Student: I'm studying a nanobody aimed at a KaiC-like domain-containing protein from Candidatus Micrarchaeota. Here are the two chains, each numbered sequentially as shown.
Target: MAEVEELYNILKEKLMKSELEETISITTTVDLPKLDLALFKILIQDNGMSGIITCINRPHTYYAKLLSTNGINADDVYYVDACSPILHTPSESFFLDTDKPEKNVWFVRDISDLSFLQIELYEVAKRLVNTSKGKRGFLLLEGLASLGLYNDPTSLGKFLHDLSIRARSFHVYMIILMEKDDALGNLIRTICDNNYQI
Starting nanobody: EVQLVESGGGTVQPGGSLRLSCEVSGTNFSIISIGWDRQAPGKQRELVATILDDGTILYADSVKGRFAISRDKDKNTVYLEMNNLKPEDTAVYYCDVIVMDSATDLVSVSWGQGTQVTVSS

A model of the two together, with the target as the first chain:
Amino acid sequence: MAEVEELYNILKEKLMKSELEETISITTTVDLPKLDLALFKILIQDNGMSGIITCINRPHTYYAKLLSTNGINADDVYYVDACSPILHTPSESFFLDTDKPEKNVWFVRDISDLSFLQIELYEVAKRLVNTSKGKRGFLLLEGLASLGLYNDPTSLGKFLHDLSIRARSFHVYMIILMEKDDALGNLIRTICDNNYQI
Amino acid sequence: EVQLVESGGGTVQPGGSLRLSCEVSGTNFSIISIGWDRQAPGKQRELVATILDDGTILYADSVKGRFAISRDKDKNTVYLEMNNLKPEDTAVYYCDVIVMDSATDLVSVSWGQGTQVTVSS
């Protein structure tokens, strides 16, 4: 009860108070479904933003269900999903065709080469720019620790820095979700305009 | 307003080559990125190659080593040299550009009408 509404009120008073706030981190010990929902209420319901969700630890279906069960319009939400291909090994997900179109979903089959994630993010960013019609969109990046399992810190740091530069160029409000004591915490806090602990 | 004119598509045999070009015209904008998407029947539109404003070039993995993108800044034209073409390269190829309007700082994307590339089997 209190956690979602309380998180929403806290975040609403902190986020997007200046156009100069373009990239942020949020470090939290709160359940991610509650934080995700509070963020989506602010970004999508209150501000009418289009956005990209980078699905690393959770598949796009998790986010789609969270939005739909809470009455939040997801027509202009796009997913770069690197989780579903990992969950569906060839022996378990015989019918998952990552080349076949699925509405607003782009799959990434290999997160050990960040260029695949980069390519799909650029492709989806064109959709976001087109949908936003001059308004600022958002990018939600989760699962940073998981990316770090497959990529050395230097490569991941360069990827995040380059992504933040491009997000600014595309008028995209970039949100990086972090766990306490994340291995890349100092780098991410340097990249971001503001760093929030919730 | 930004206008894009593609040319250079056509039909070739496997192993053949084509060169696509895209001329960008209009006033009062700066180019953030320019490149090529493609869409085959029943497939999702995908990035093929892009040049960013800092000179960074991105290629889809499926075309690396076979395709080369280049830009002629004097003519405001981007080229895609496609070599060693395969049947799976058959698609409509769209020039795309992301621009920032000089007066308003609005960011927008434009796609061309598309040009058909067919690699006959």
How does this design sit?

Tutor: Mostly against a helical surface of the target, using CDR2, CDR3 and part of its framework. In CDR2, L52 touches the target's Y122 and R166, L58 rests on I119 and Y122, and D53 and D54 form salt bridges with R166. In CDR3, D96 pairs with the target's K126, I98 touches K126 and F170, and V107 and V109 lie along V129. Framework residue D37 also pairs with K126, while L47 meets I119 and E123. Bear in mind that the structures and every binding outcome here are computed; nothing has been measured.

Student: Take D96F with L106F, two CDR3 swaps. Pick the right word for the mutant's predicted binding: stronger or weaker?

Tutor: Weaker, by prediction, so the baseline stays. D96 loses its salt bridge with the target's K126, and F96 lies against K133 instead. Position 106 moves from G134 to S169, and the whole pose differs. Losing a negative charge opposite a lysine probably hurts, but the two swaps can't be separated.

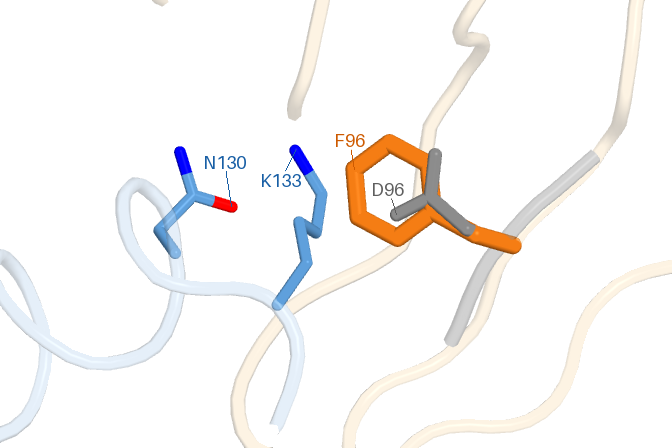
Close-up of D96F with the old binder laid onto the new pose: old side chain gray, new one orange, and the target's N130 and K133 blue. The close-ups each come from a single predicted structure, whose polar contacts are dashed; only those that persist from model to model count as bonds in the text.

Student: Now L58R alone, in CDR2. Does this mutant represent an improvement in predicted binding?

Tutor: No, a large predicted regression; the baseline is unchanged. L58 rests on the target's I119 and Y122, and the model finds no reliable placement for the arginine mutant. The likely reason is that a charged side chain suits that largely nonpolar patch badly.

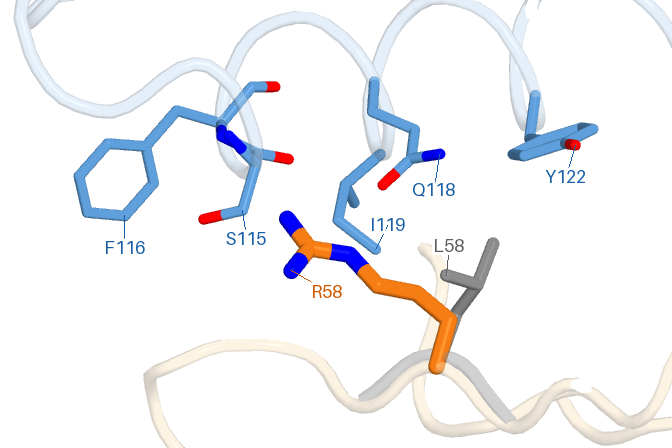
Close-up of L58R, the variant laid onto the earlier design's pose, with the target's S115, F116, Q118, I119 and Y122.

Student: What about a gentler change there, L58I, together with I32T in CDR1? Is the pair likely to strengthen binding?

Tutor: No, it probably weakens it, and by a lot, so the baseline holds. I32 touches the target's F170 and L58 touches I119 and Y122; with both changed, the predicted pose is no longer dependable. Threonine is more polar than isoleucine, which may suit F170 less, but the pair doesn't show which swap matters.

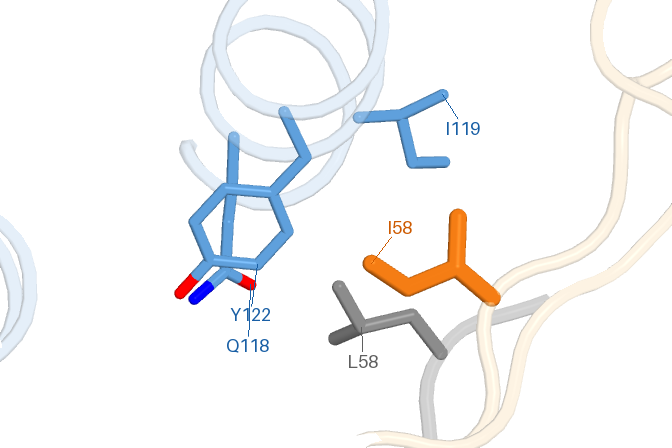
Close-up of L58I, with the target's Q118, I119 and Y122.

Student: D54F, in CDR2: keep or toss, binding-wise?

Tutor: Toss; predicted binding is far worse, and the baseline remains. D54 makes a salt bridge with the target's R166, whereas F54 sits against I165. New hydrogen bonds from T50 to Y122 and from D53 to S169 don't rescue it. Since this swap is alone, the lost charge pairing is a reasonable suspect.

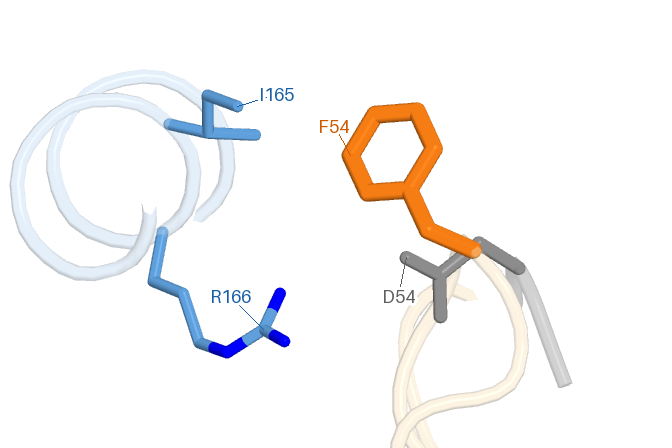
Close-up of D54F, with the target's I165 and R166.

Student: Next, L52D in CDR2 plus I98D in CDR3. Both put an acid near a basic target residue. Would they help or hurt the interaction?

Tutor: Hurt, badly, according to the predictions, so the baseline stands. L52 touches Y122 as well as R166, and I98 touches F170 as well as K126. The double mutant has no trustworthy pose. Perhaps the acids give up too much nonpolar contact with those aromatic rings, though neither swap is tested alone.

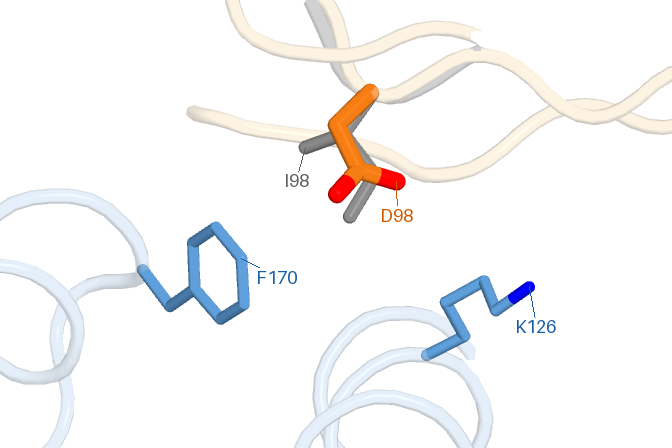
Close-up of I98D, the variant laid onto the earlier design's pose, with the target's K126 and F170.

Student: I'm tempted to drop L52N with V107Y from the panel. Would that mean missing a stronger predicted binder?

Tutor: No, drop it; predicted binding declines sharply and the baseline carries on. L52 sits on Y122 and R166, and V107 in CDR3 sits on V129 and H171. The mutant's placement is again uncertain. Polar asparagine may suit Y122 poorly and tyrosine may be too big beside V129, but the blame can't be divided.

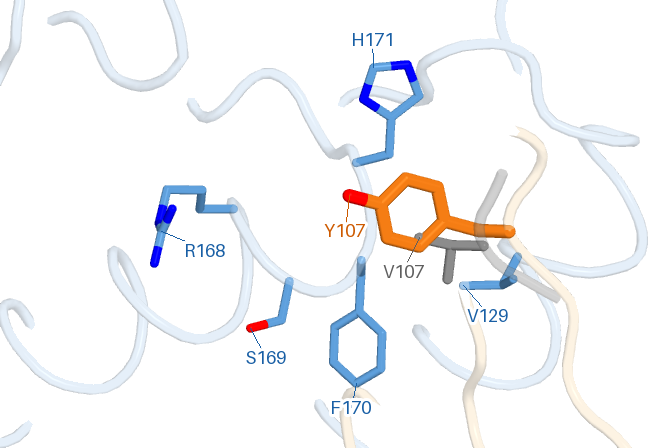
Close-up of V107Y, with the target's V129, R168, S169, F170 and H171.

Student: Then L52F with I98V, which keeps both positions nonpolar. Pick the right word for predicted binding: stronger or weaker?

Tutor: Stronger, so this mutant becomes the baseline, now with F52 and V98. F52 still touches the target's Y122 and R166, and V98 still touches K126 and F170. Elsewhere, I32 leaves F170 and D53 loses its salt bridge with R166, so contact changes don't really explain the gain. An aromatic side chain may suit Y122, but the swaps share the credit.

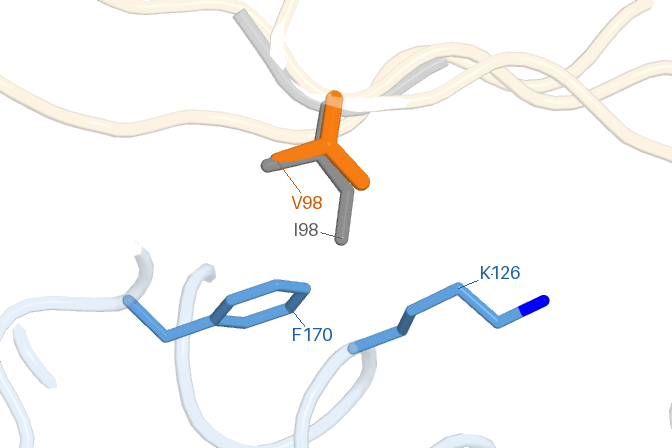
Close-up of I98V, with the target's K126 and F170.

Student: N28G, in CDR1. Does it represent an improvement in binding?

Tutor: No; predicted binding is neither better nor worse, and the baseline stays. Neither N28 nor G28 has a steady contact with the target, which probably explains the flat result. The only change is distant: K43 loses its contact with the target's D99.

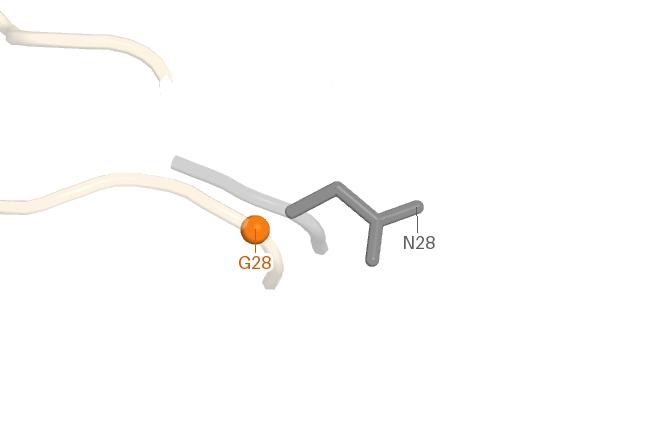
Close-up of N28G, where no target residue is close enough to be drawn.

Student: S108D places a charge in CDR3. Is it likely to strengthen binding?

Tutor: No, it's probably neutral, so the baseline is kept. Both S108 and D108 only graze the target's V129, so the new charge likely has little to act on. V107 picks up F170 while L47 loses E123, with no clear net effect.

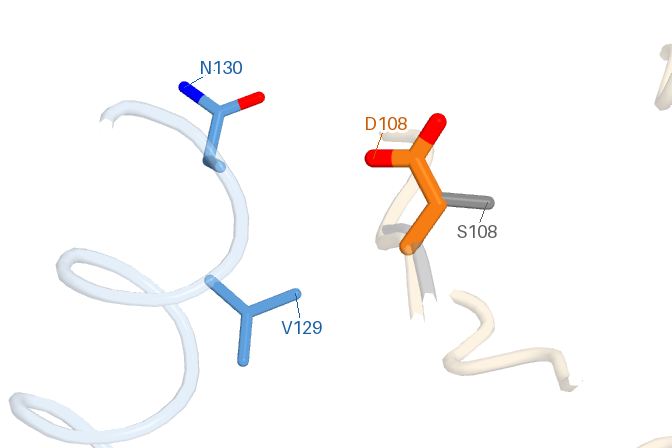
Close-up of S108D, with the target's V129 and N130.

Student: F52W with D96E: a larger aromatic in CDR2 and a longer acid in CDR3. Keep or toss?

Tutor: Toss; the predicted loss is large, and the baseline stays. Locally that is surprising: W52 keeps Y122 and R166 and adds F170, while E96 keeps the salt bridge with K126. But framework residue Q44 loses its hydrogen bond to the backbone of the target's V105 and its contact with W106. Added bulk may disturb the fit, but the contacts don't settle it or separate the swaps.

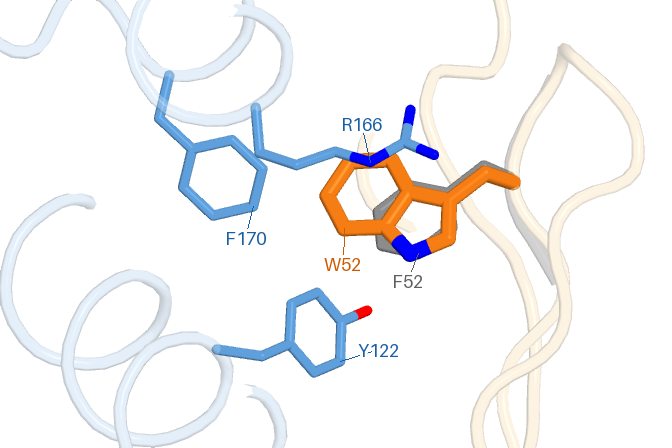
Close-up of F52W, with the target's Y122, R166 and F170.

Student: V98W and L106S, both in CDR3. Would they help or hurt the interaction?

Tutor: Hurt, and severely, in the predictions; the baseline is unchanged. W98 reaches more of the target, touching A125, K126, V129 and F170, and I32 regains F170. Meanwhile S106 makes only slight contact with G134, and Q44 loses P101 and its bond to the backbone of V105. Tryptophan may simply be too large here, though L106S could contribute.

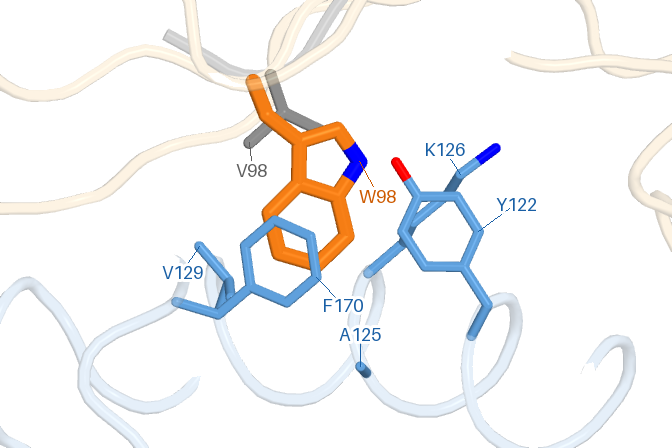
Close-up of V98W, with the target's Y122, A125, K126, V129 and F170.

Student: I'm tempted to drop T56D, in CDR2, from the panel. Would that mean missing a stronger predicted binder?

Tutor: No, it is predicted to bind about the same, so the baseline stays. T56 has a hydrogen bond to the target's R166. D56 makes a salt bridge there instead, but also lies near D162, another negative charge. The attraction and repulsion may roughly cancel.

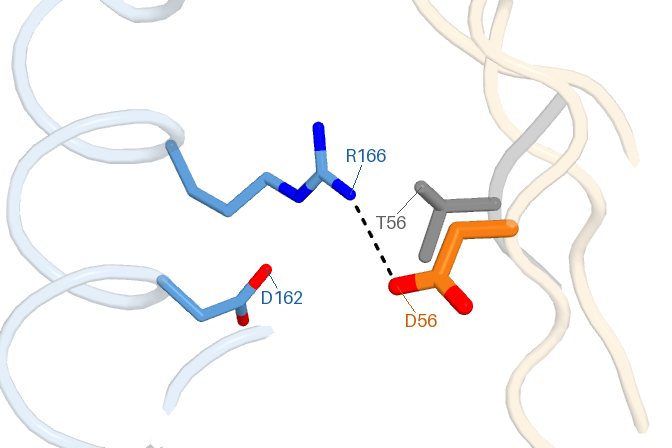
Close-up of T56D, with the target's D162 and R166.

Student: V109Q, late in CDR3. Pick the right word for its predicted binding: stronger or weaker?

Tutor: Weaker, so the baseline remains. V109 touches the target's K126 and V129. Q109 keeps K126 and gains hydrogen bonds to N130 from both its side chain and its backbone, but loses V129. D105 also loses its backbone hydrogen bond to H171. Tested alone, the swap suggests that polar bonds don't repay the lost nonpolar contact.

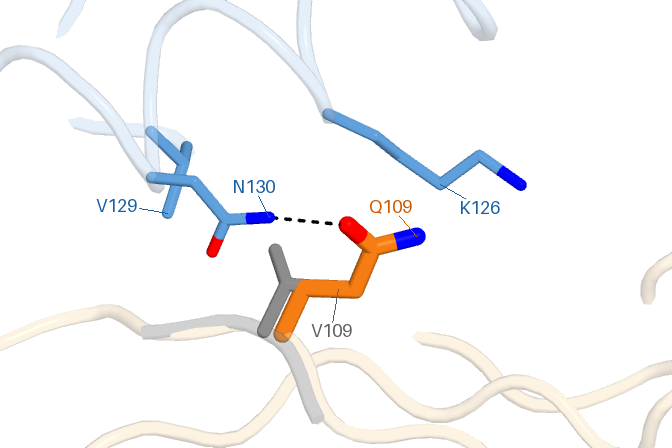
Close-up of V109Q, with the target's K126, V129 and N130.

Student: S33A, in CDR1, just removes a hydroxyl. Does it represent an improvement?

Tutor: Yes, a predicted improvement, and the baseline now carries A33. S33 has no steady contact with the target, while A33 rests against Y122. A small nonpolar side chain probably suits that aromatic neighbor better, and here the swap stands alone. R45's lost contact with R127 evidently doesn't outweigh it.

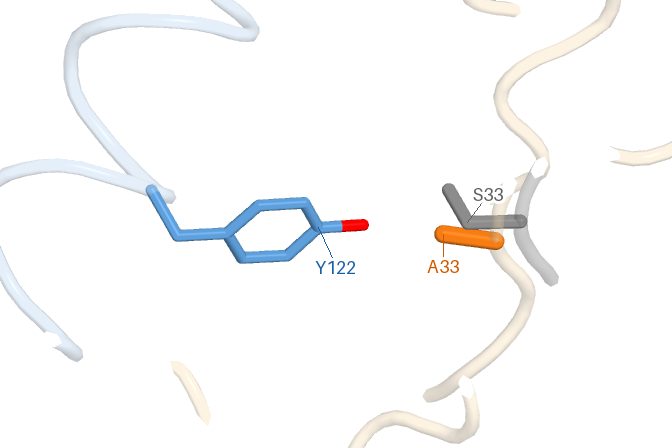
Close-up of S33A, with the target's Y122.

Student: Y59F also removes a hydroxyl, this time in CDR2. Is it likely to strengthen binding?

Tutor: No, it's probably neutral, and the baseline stays. Tyrosine and phenylalanine alike only brush the target's I119, so the hydroxyl likely plays little part at the interface.

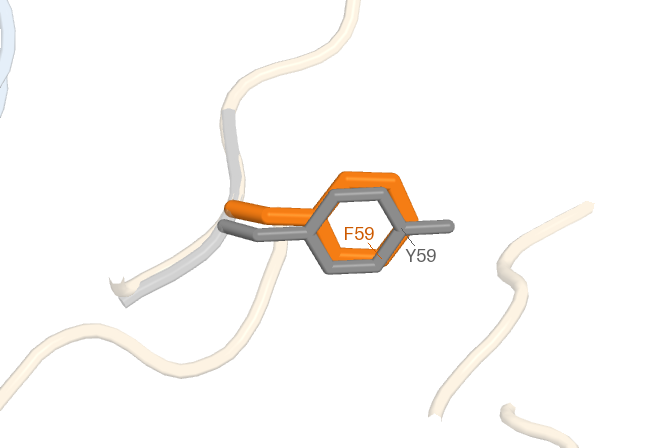
Close-up of Y59F, where no target residue is close enough to be drawn.

Student: D96Q with L106N, two polar replacements in CDR3. Keep or toss?

Tutor: Toss; binding is predicted to be worse, and the baseline holds. Q96 offers K126 a hydrogen bond in place of D96's salt bridge, and N106 stays at the margin of G134, as L106 does. L47 also loses I119, and W111 loses N130. Losing the negative charge facing K126 is a plausible cause, but the swaps come together.

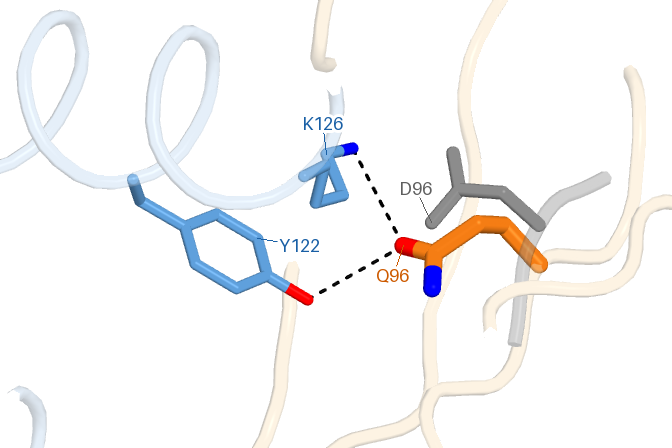
Close-up of D96Q, with the target's Y122 and K126.

Student: T56G in CDR2 with L106I in CDR3. Would they help or hurt the interaction?

Tutor: Help, by prediction, so both join the baseline. G56 gives up the hydrogen bond to the target's R166, but I106 makes firmer contact with G134. I32 regains F170, V98 adds Y122, and K64 gains a hydrogen bond to S115. The extra nonpolar contact may outweigh the lost bond, but the gain belongs to the pair.

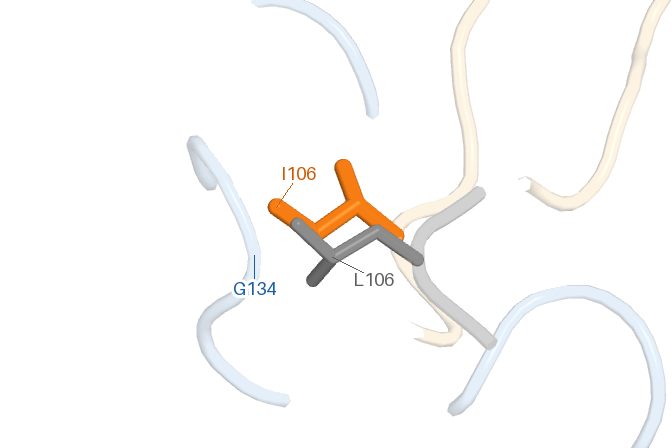
Close-up of L106I, with the target's G134.

Student: So where does the design end up?

Tutor: This last mutant is the overall best, and it is predicted to bind far better than the start. It carries S33A, L52F, T56G, I98V and L106I.
Final nanobody: EVQLVESGGGTVQPGGSLRLSCEVSGTNFSIIAIGWDRQAPGKQRELVATIFDDGGILYADSVKGRFAISRDKDKNTVYLEMNNLKPEDTAVYYCDVVVMDSATDIVSVSWGQGTQVTVSS

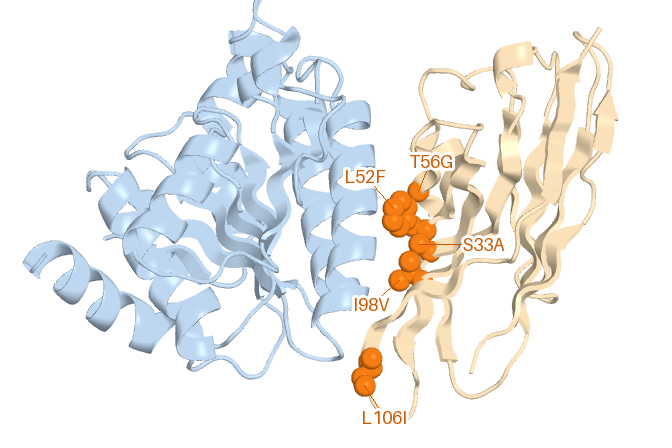
The whole final complex, target pale blue and binder pale orange, with the side chains that differ from the start as orange spheres.

Student: What does this target want from a binder, then?

Tutor: The predictions favor nonpolar side chains around its Y122, I119 and F170, framed by acids facing its basic residues. At binder position 58, leucine is favored: arginine alone fares far worse, and isoleucine does too, though alongside I32T. Position 33 favors small, nonpolar alanine over serine. Position 52 seems to want phenylalanine; aspartate, asparagine and tryptophan all appear in much weaker pairs. Position 98 seems to want a compact nonpolar residue such as valine, not aspartate or tryptophan, with the same caution about pairs.

For charge, D54 facing the target's R166 has the clearest support, because D54F is tested alone. Keeping D96 opposite K126 is also favored, though each change there comes with another swap. D37 faces K126 too, but is never varied.

Along the CDR3 edge, valine at 109 is favored over glutamine, valine at 107 looks preferable to tyrosine, and isoleucine at 106 belongs to the best pair. Positions 28, 59 and 108 tolerate the swaps tried, and 56 accepts aspartate without gain. Above all, the predictions advise against putting charge into the nonpolar patch, removing the acid facing R166, or counting on a bigger side chain to help just because it makes more contacts.